# A minibinder on the surface of a CH-like domain

The surface this binder covers is a mostly helical patch of leucine, proline, phenylalanine and isoleucine side chains, bordered by polar residues and a serine-rich loop. It belongs to the target, a CH-like domain-containing protein from the obscura group. The binder is a helical miniprotein of 81 residues.

Target sequence: MAIIRDLSDEERGILDGWLQLNNIPLTYRDEKEFCDALKVARIFNRIQPGLDDLISYSPCISLPLNFLNWQIFNQRVLRKLDMGVSLRDLEKLALGCPKAIDSLLFTLMANESLLKKNKI

Starting binder sequence: SSERMIRRIRRRGSALLRRFRRDPEAMRRVLAEVASGRSADANDLLASAVFVFYRDGVRDERERRMLDSFEAVLARAFRAD

Backbone model:
């Protein structure tokens, strides 16, 4: 199943509940706050501590730098979790596309139980 | 608008790589500027070249070393504090 896809209304509803439980504001859908990958990397590390942090960096509005952050995050984190994404999907994530971010977070949520079992 | 932004980044990055091929001193100056941490514009420019390498691929070992070098310098700039 593709990591980046359109979620159903049911899947979106489940995700929204999970985001609320984890204190993740839905503002990323309107304000593009996840376009630099840094806050997403922190969410992943909260669920499975010990994953490599991508970068300690201020939020960036530069698309080339945001894309670089996402490529590093994809290689260091997503591919290790069998959640690797394509170059085209990295472009969507770097633009802060809400559907792409939603889908990535849904996939993390779906794997949360397994990831917590594998923690060291 | 997203496609227009991507096309602009590709053009800028491709032009930079062509310039680096013709003028290795220009490449050294941009890398030094990024390493100094004093130019957001240099960071964006170099990151555009990296984007082109990921989109279009590297053609030989020299380009692979360039890509590795560019990523290392940029990653250090990201972690500068």
């Amino acid at each position: 199943m593709a990591i980046i896809r359109d979620l159903s209304d049911e899947e979106r509803g489940i995700l929204d509940g999970w985001l609320q439980l984890n204190n993740i504001p839905l503002t990323y859908r309107d304000e593009k706050e996840f376009c630099d990958a840094l806050k997403v990397a922190r969410i992943f590390n909260r669920i499975q501590p010990g994953l490599d942090d991508l970068i300690s960096y201020s939020p960036c509005i530069s698309l080339p730098l945001n894309f670089l952050n996402w490529q590093i995050f994809n290689q260091r984190v997503l591919r290790k979790l069998d959640m690797g994404v394509s170059l085209r999907d990295l472009e969507k994530l770097a633009l802060g596309c809400p559907k792409a971010i939603d889908s990535l977070l849904f996939t993390l949520m779906a794997n949360e139980s397994l990831l917590k079992k594998n923690k060291i | 608008s997203s496609e227009r932004m991507i096309r602009r980044i590709r053009r800028r990055g491709s032009a930079l790589l062509r310039r680096f091929r013709r003028d290795p001193e220009a490449m050294r100056r941009v890398l030094a500027e990024v390493a100094s941490g004093r130019s957001a514009d240099a960071n964006d420019l170099l990151a555009s070249a990296v984007f082109v390498f990921y989109r279009d691929g590297v053609r030989d070992e020299r380009e692979r070393r360039m890509l590795d070098s560019f990523e290392a310098v940029l990653a250090r700039a990201f972690r500068a504090d």

All structures and effects on binding described here are computed, not measured. Each trial makes substitutions in the running best, initially the starting binder, and is compared with it. Residues belong to the binder unless identified as the target's.

## Around target Pro64 and Phe67

What happens when Ile9Ser in helix 1 is paired with Ala75Ile in helix 4? Predicted affinity increases greatly, and the variant becomes the running best. Ile9 touches target Leu63 and Pro64; Ser9 retains only the proline, while Phe51 now reaches both. Ile75 meets target Ile72, where alanine has no steady partner. Either the room for Phe51 or the added hydrophobic contact could contribute.

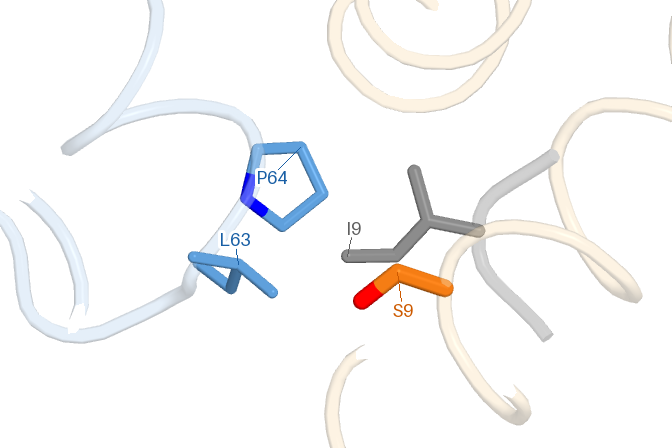
Ile9Ser beside target Leu63 and Pro64, with the old side chain gray, the new one orange and target residues blue. Only one of the repeated predictions is pictured each time, with dashes for its possible hydrogen bonds; the text counts only contacts that most of the models share.

How does the binder fare with Ala47Tyr and Phe51Lys, both in helix 3? Computed binding goes down sharply, and neither is kept. Ala47 sits against target Pro64 and Leu65, and Phe51 against target Leu63, Pro64, Phe67 and Glu91. The variant cannot be placed reliably, so crowding by tyrosine and burial of lysine's charge are only plausible explanations.

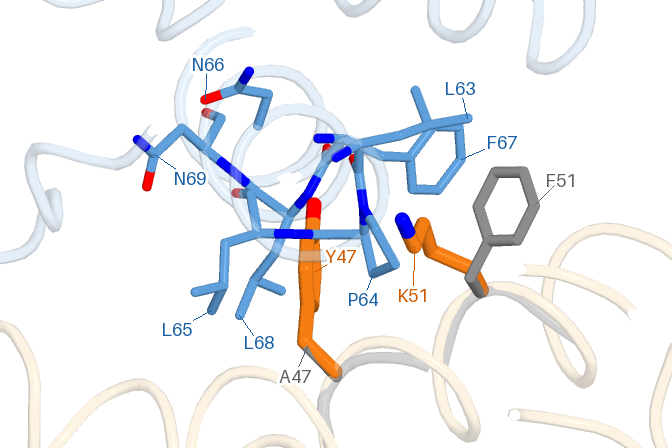
Ala47Tyr and Phe51Lys laid onto the earlier design's pose, near target Leu63, Pro64, Leu65 and Phe67.

What is the effect of Phe51Val with Leu74Phe? The pair is predicted to weaken binding greatly and is dropped. Of the ring's partners, Val51 holds only target Phe67. In helix 4, Phe74 keeps target Leu68 and adds target Leu65, but neighboring Ile75 loses target Ile72. A gap at 51 or excess bulk at 74 may outweigh a new salt bridge from Arg10 to target Glu91.

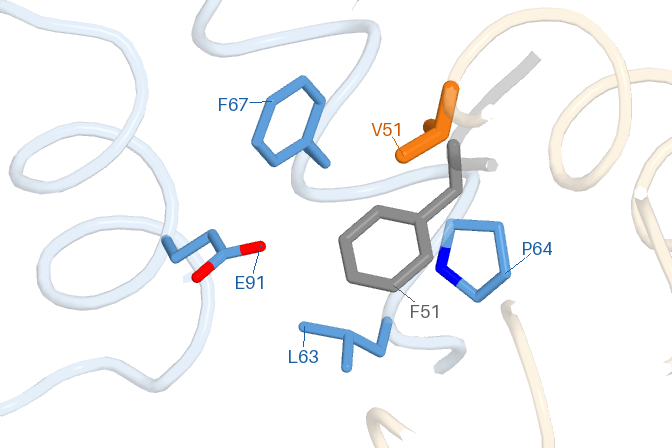
Phe51Val with target Leu63, Pro64, Phe67 and Glu91.

And Phe51Ile together with Ile6His? Predicted affinity decreases steeply, so the running best stands. Ile6, in helix 1, rests against target Glu91, as Phe51 does. No dependable arrangement emerges for the variant. A branched side chain may be a poor stand-in for a flat ring, although the histidine could also be responsible.

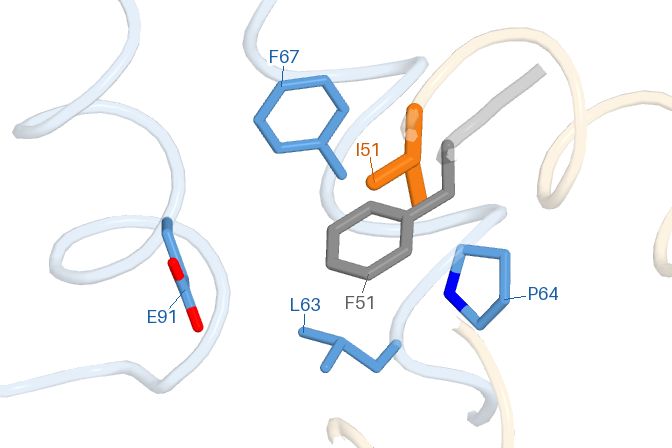
Phe51Ile among target Leu63, Pro64, Phe67 and Glu91.

What do Ser2Gln in helix 1 and Tyr54Phe in helix 3 do? Together they are expected to hurt binding, and they are set aside. Gln2 touches target Leu95 just as serine does. Phe54 stays against target Phe67 and Gln71 but loses tyrosine's hydrogen bond to that glutamine and its contact with target Leu87. This suggests a useful hydroxyl, though the trial does not isolate it.

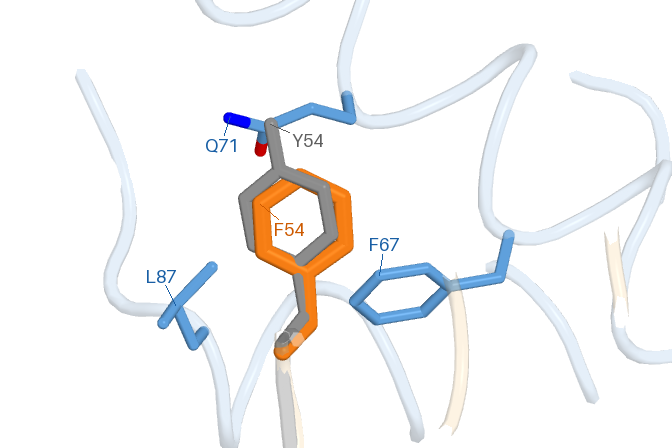
Tyr54Phe beside target Phe67, Gln71 and Leu87.

How do Ala47Arg and Arg55Leu affect the design? It is predicted to bind far more weakly, and both are discarded. The variant has no trustworthy placement. Arginine may be too large and polar for alanine's spot against target Pro64 and Leu65, while leucine, further along helix 3, cannot reproduce Arg55's salt bridge to target Glu91.

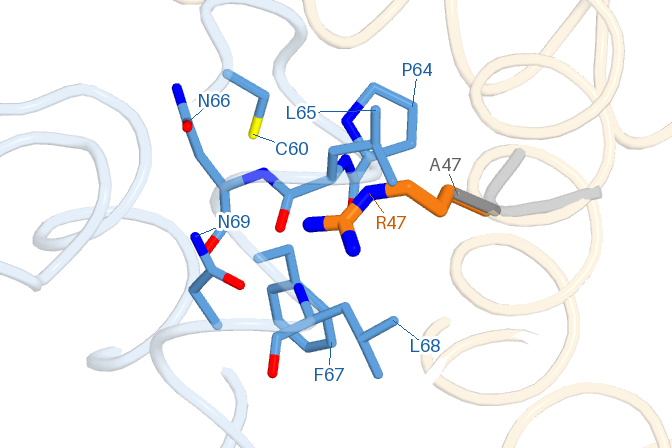
Ala47Arg laid onto the earlier design's pose, near target Pro64, Leu65 and Leu68.

## Target Leu65, Leu68 and their neighbors

What follows from Asn43Val in helix 3 plus Leu74Phe? Computed binding falls a long way, leaving the running best in place. Asn43 only grazes target Leu65, and Leu74 lies against target Leu68; the new contacts are too uncertain to describe. Both variants with Phe74 fare badly, hinting that the ring is too bulky, but each carries another substitution.

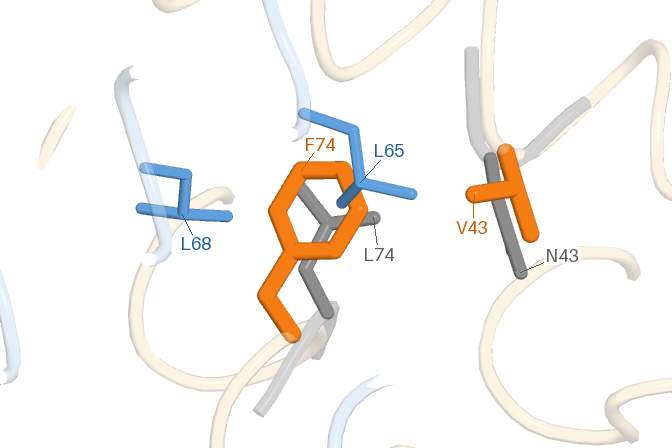
Leu74Phe and Asn43Val with target Leu65 and Leu68.

What if helix 4 becomes more polar through Ile75Ser and Phe78Asn? Predicted affinity stays about the same, and the pair is not adopted. Ser75 merely brushes target Ile72 and its surroundings. Phe78 spreads across target Ser56, Tyr57, Ser58, Leu65 and Leu68. Asn78 keeps target Tyr57, hydrogen-bonds to target Asn69 and bonds backbone to backbone with target Ser58. These polar links may offset the lost hydrophobic contact.

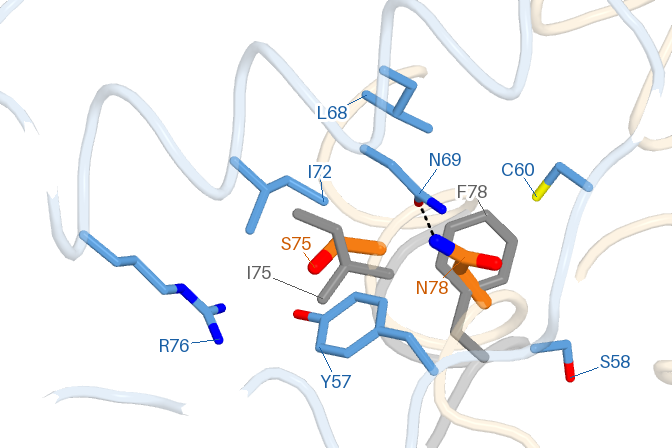
Phe78Asn and Ile75Ser near target Tyr57, Ser58, Asn69 and Ile72.

Does trimming side chains with Asn43Ala and Arg79Ala matter? Computed binding is essentially unchanged, as is the running best. Position 43 skims target Leu65 either way. In the binder's terminal loop, Ala79 gives up a hydrogen bond to target Ser56 but also removes a positive charge near target Arg76. The effects may cancel, or both may be small.

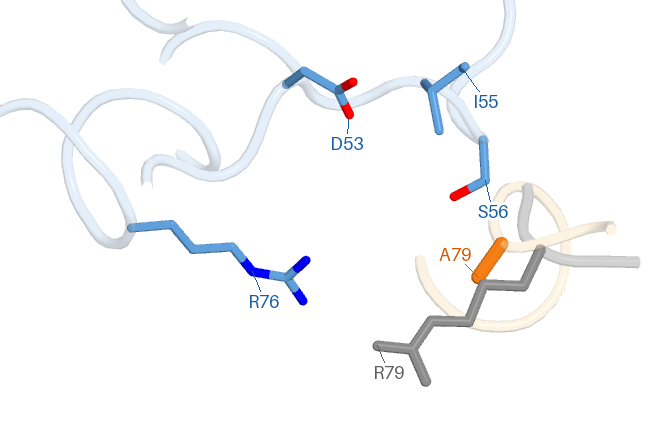
Arg79Ala near target Asp53, Ser56 and Arg76.

How about Ser48Ala in helix 3 with Glu71Met in helix 4? These are predicted to weaken binding and are not kept. Ala48 settles against target Pro64 and Met71 against target Leu68, firming up marginal contacts. However, Phe78 loses target Ser56 and Ser58, and Arg79 loses its hydrogen bond. The cost along the target's loop may exceed the local gains.

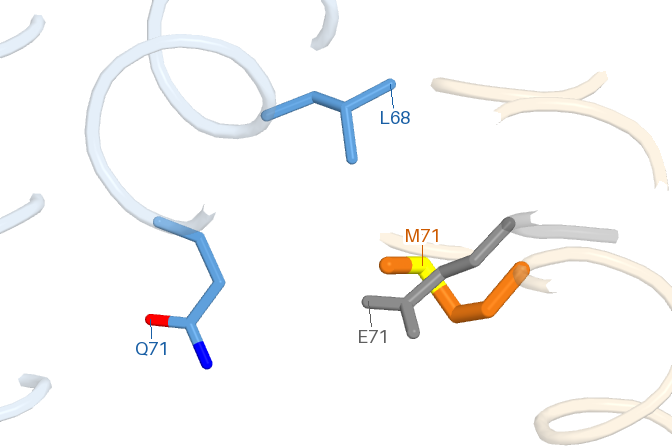
Glu71Met beside target Leu68 and Gln71.

## From target Gln71 and Glu91 to the serine-rich loop

What comes of combining Phe51Tyr and Tyr54Thr? Predicted affinity holds roughly level, and the running best stays. Tyr51 preserves the ring's contacts with target Leu63, Pro64 and Phe67 and adds a hydrogen bond to target Glu91. Thr54 still touches target Phe67 and Leu87 but no longer reaches target Gln71. A gain at one position may mask a loss at the other.

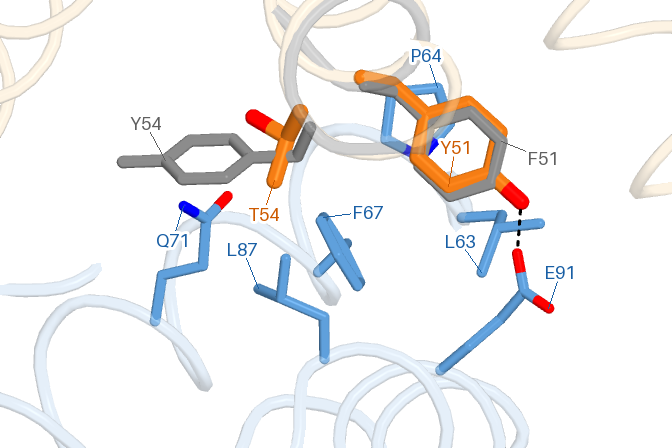
Phe51Tyr and Tyr54Thr with target Pro64, Phe67, Gln71, Leu87 and Glu91.

Where do Val34Ala and Tyr54Leu leave the design? It is predicted to bind much more weakly and is dropped. Leu54 touches target Phe67 and Gln71 but lacks tyrosine's hydrogen bond and its reach to target Leu87; contacts with the target's loop also thin out. Position 34, in helix 2, has no steady target contact in either form, so any effect there is probably indirect, perhaps through the binder's fold.

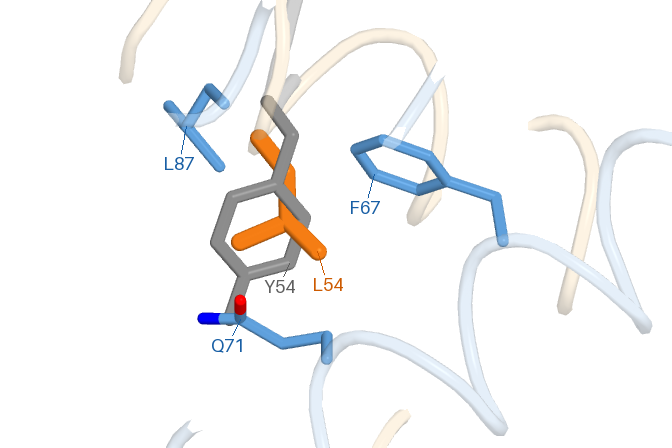
Tyr54Leu with target Phe67, Gln71 and Leu87.

What happens when Phe51Tyr comes with Phe78Leu? The variant is predicted to bind more tightly and becomes the running best. Tyr51 again hydrogen-bonds to target Glu91, this time with Tyr54 intact. Leu78 covers less than phenylalanine but retains target Tyr57 and Leu65 and forms a backbone hydrogen bond with target Ser58, while Arg79 gains contact with target Tyr57. Either substitution, or both, could supply the benefit.

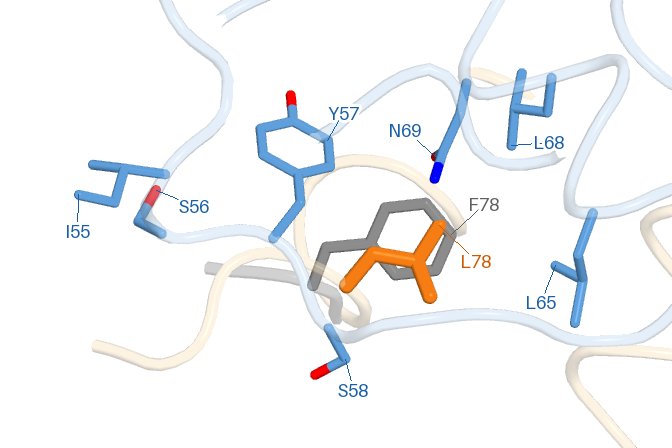
Phe78Leu near target Ser56, Tyr57, Ser58, Leu65 and Leu68.

## The center and rim of the patch

How does helix 3 respond to Asp44Pro and Ala47Gly? Computed binding goes down steeply, and neither is carried forward. Pro44 trades aspartate's hydrogen bond to target Ser62 for contact with target Leu65. Without alanine's methyl group, Gly47 scarcely reaches target Pro64 and Leu65. Proline and glycine can also destabilize helices, which may compound these losses.

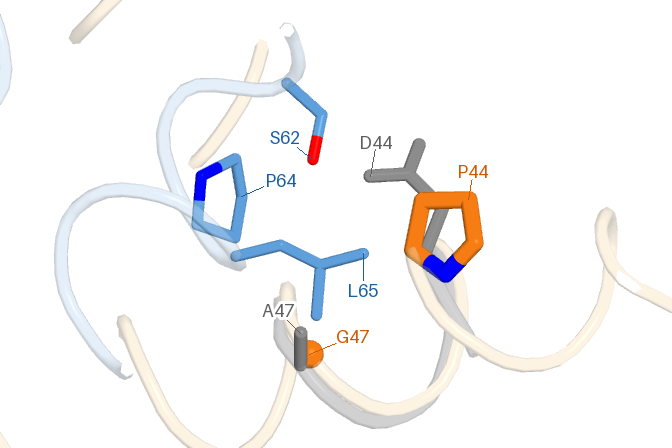
Asp44Pro and Ala47Gly beside target Ser62, Pro64 and Leu65.

What is the result of Tyr51Leu with Arg55Lys? Predicted affinity decreases greatly, so the running best is retained. Leu51 keeps target Phe67 but loses target Leu63 and Pro64, along with the hydrogen bond to target Glu91. Lys55 preserves the salt bridge to that glutamate, though not arginine's close packing. The resemblance to Val51 makes the missing ring the likelier cause.

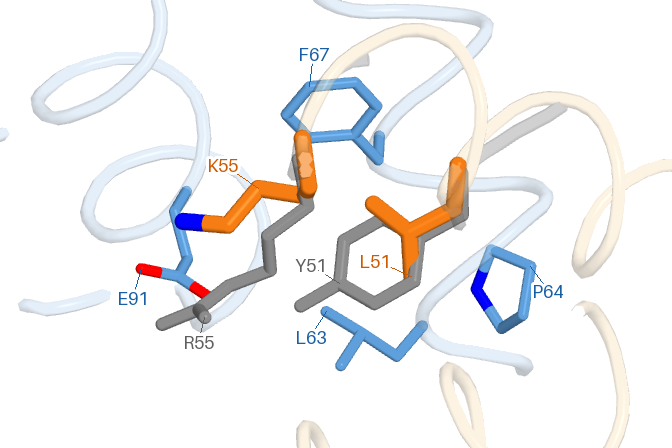
Tyr51Leu and Arg55Lys with target Leu63, Pro64, Phe67 and Glu91.

What do Ser2Tyr and Ile75Met bring? They are expected to hurt binding and are left behind. Tyr2 keeps serine's contact with target Leu95, reaches target Cys97 and hydrogen-bonds to target Lys32. Met75 meets target Ile72 as isoleucine does, while Leu78 loses target Leu65. With so much gained or preserved, the contacts do not readily explain the result.

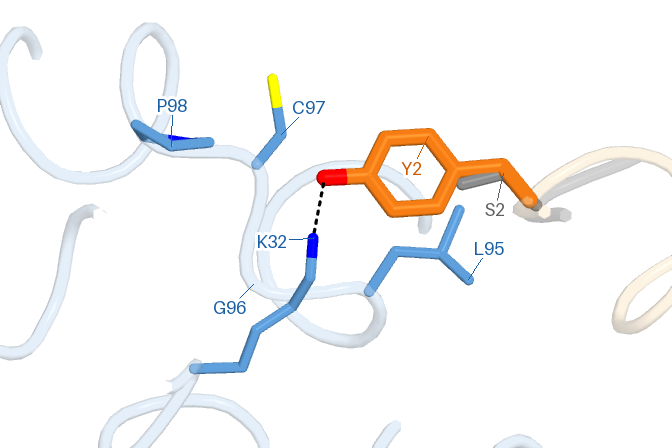
Ser2Tyr near target Lys32, Leu95 and Cys97.

How do the larger side chains of Tyr51Trp and Leu74Trp fare? They are predicted to weaken binding severely, and the running best stands. Trp51 retains tyrosine's partners, including the hydrogen bond to target Glu91. Trp74 extends from target Leu68 to target Leu65 and Ile72, while Leu78 loses target Leu65. The contacts alone offer little explanation, but poorly accommodated bulk at 74 would agree with the Phe74 trials.

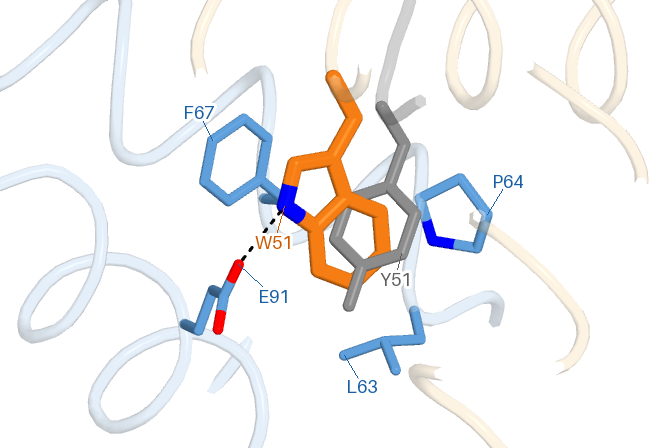
Tyr51Trp among target Leu63, Pro64, Phe67 and Glu91.

What changes with Arg55Tyr and Leu78Met? Computed binding goes down, and the pair is not kept. Tyr55 touches target Leu87 but replaces the salt bridge to target Glu91 with a hydrogen bond. Met78 keeps the backbone link to target Ser58 while exchanging target Tyr57 and Leu65 for target Leu68, and Tyr51 loses target Pro64. Lost charge pairing or the shifted contacts could account for the decline.

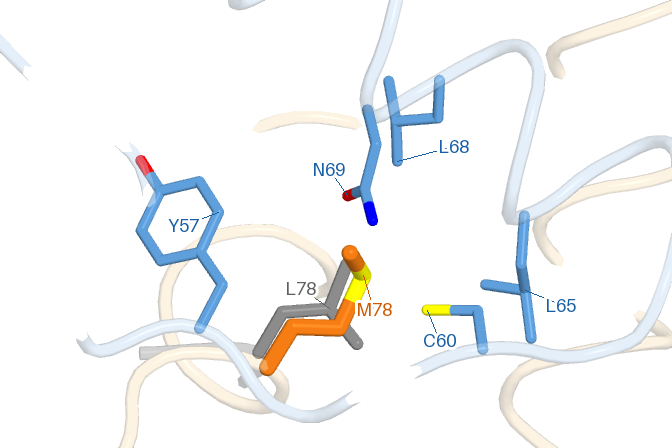
Leu78Met near target Tyr57, Leu65 and Leu68.

## The whole interface

The best design overall carries Ile9Ser, Phe51Tyr, Ala75Ile and Phe78Leu. It is predicted to bind far more tightly than the starting binder, and its interface is modelled with confidence.

Final binder sequence: SSERMIRRSRRRGSALLRRFRRDPEAMRRVLAEVASGRSADANDLLASAVYVFYRDGVRDERERRMLDSFEAVLIRALRAD

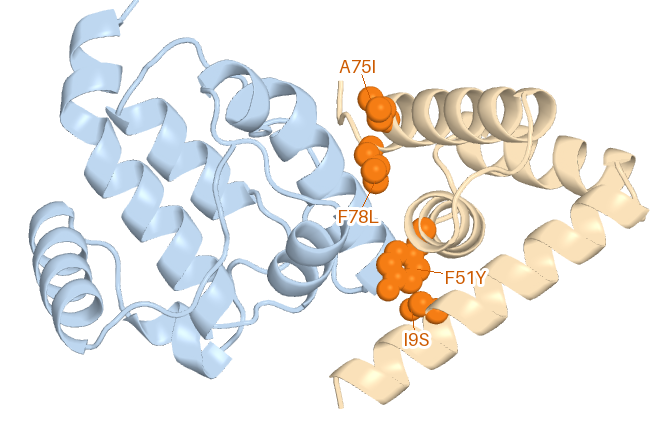
The final complex, with the target pale blue, the binder pale orange and side chains that differ from the start as orange spheres.

The predictions favor an interface centered on helix 3. Position 51 suits a single aromatic ring against target Leu63, Pro64 and Phe67, with tyrosine also able to hydrogen-bond to target Glu91. Around it, they favor a small alanine at 47, aspartate at 44 for target Ser62, tyrosine at 54 for target Phe67 and Gln71, and a positive arginine at 55 for target Glu91.

On the flanks, the favored design has a small serine at 9 and medium-sized hydrophobic side chains in helix 4: Leu74 against target Leu68, Ile75 against target Ile72, and Leu78 beside the target's loop. A polar pair at 75 and 78 is tolerated, possibly because hydrogen bonds compensate.

Because substitutions come in pairs, advice on any single position is an inference. Still, the predictions argue against aliphatic or charged residues at 51, large side chains at 47, aromatic rings at 74, and proline with glycine in helix 3. Touching more of this target does not by itself raise predicted affinity.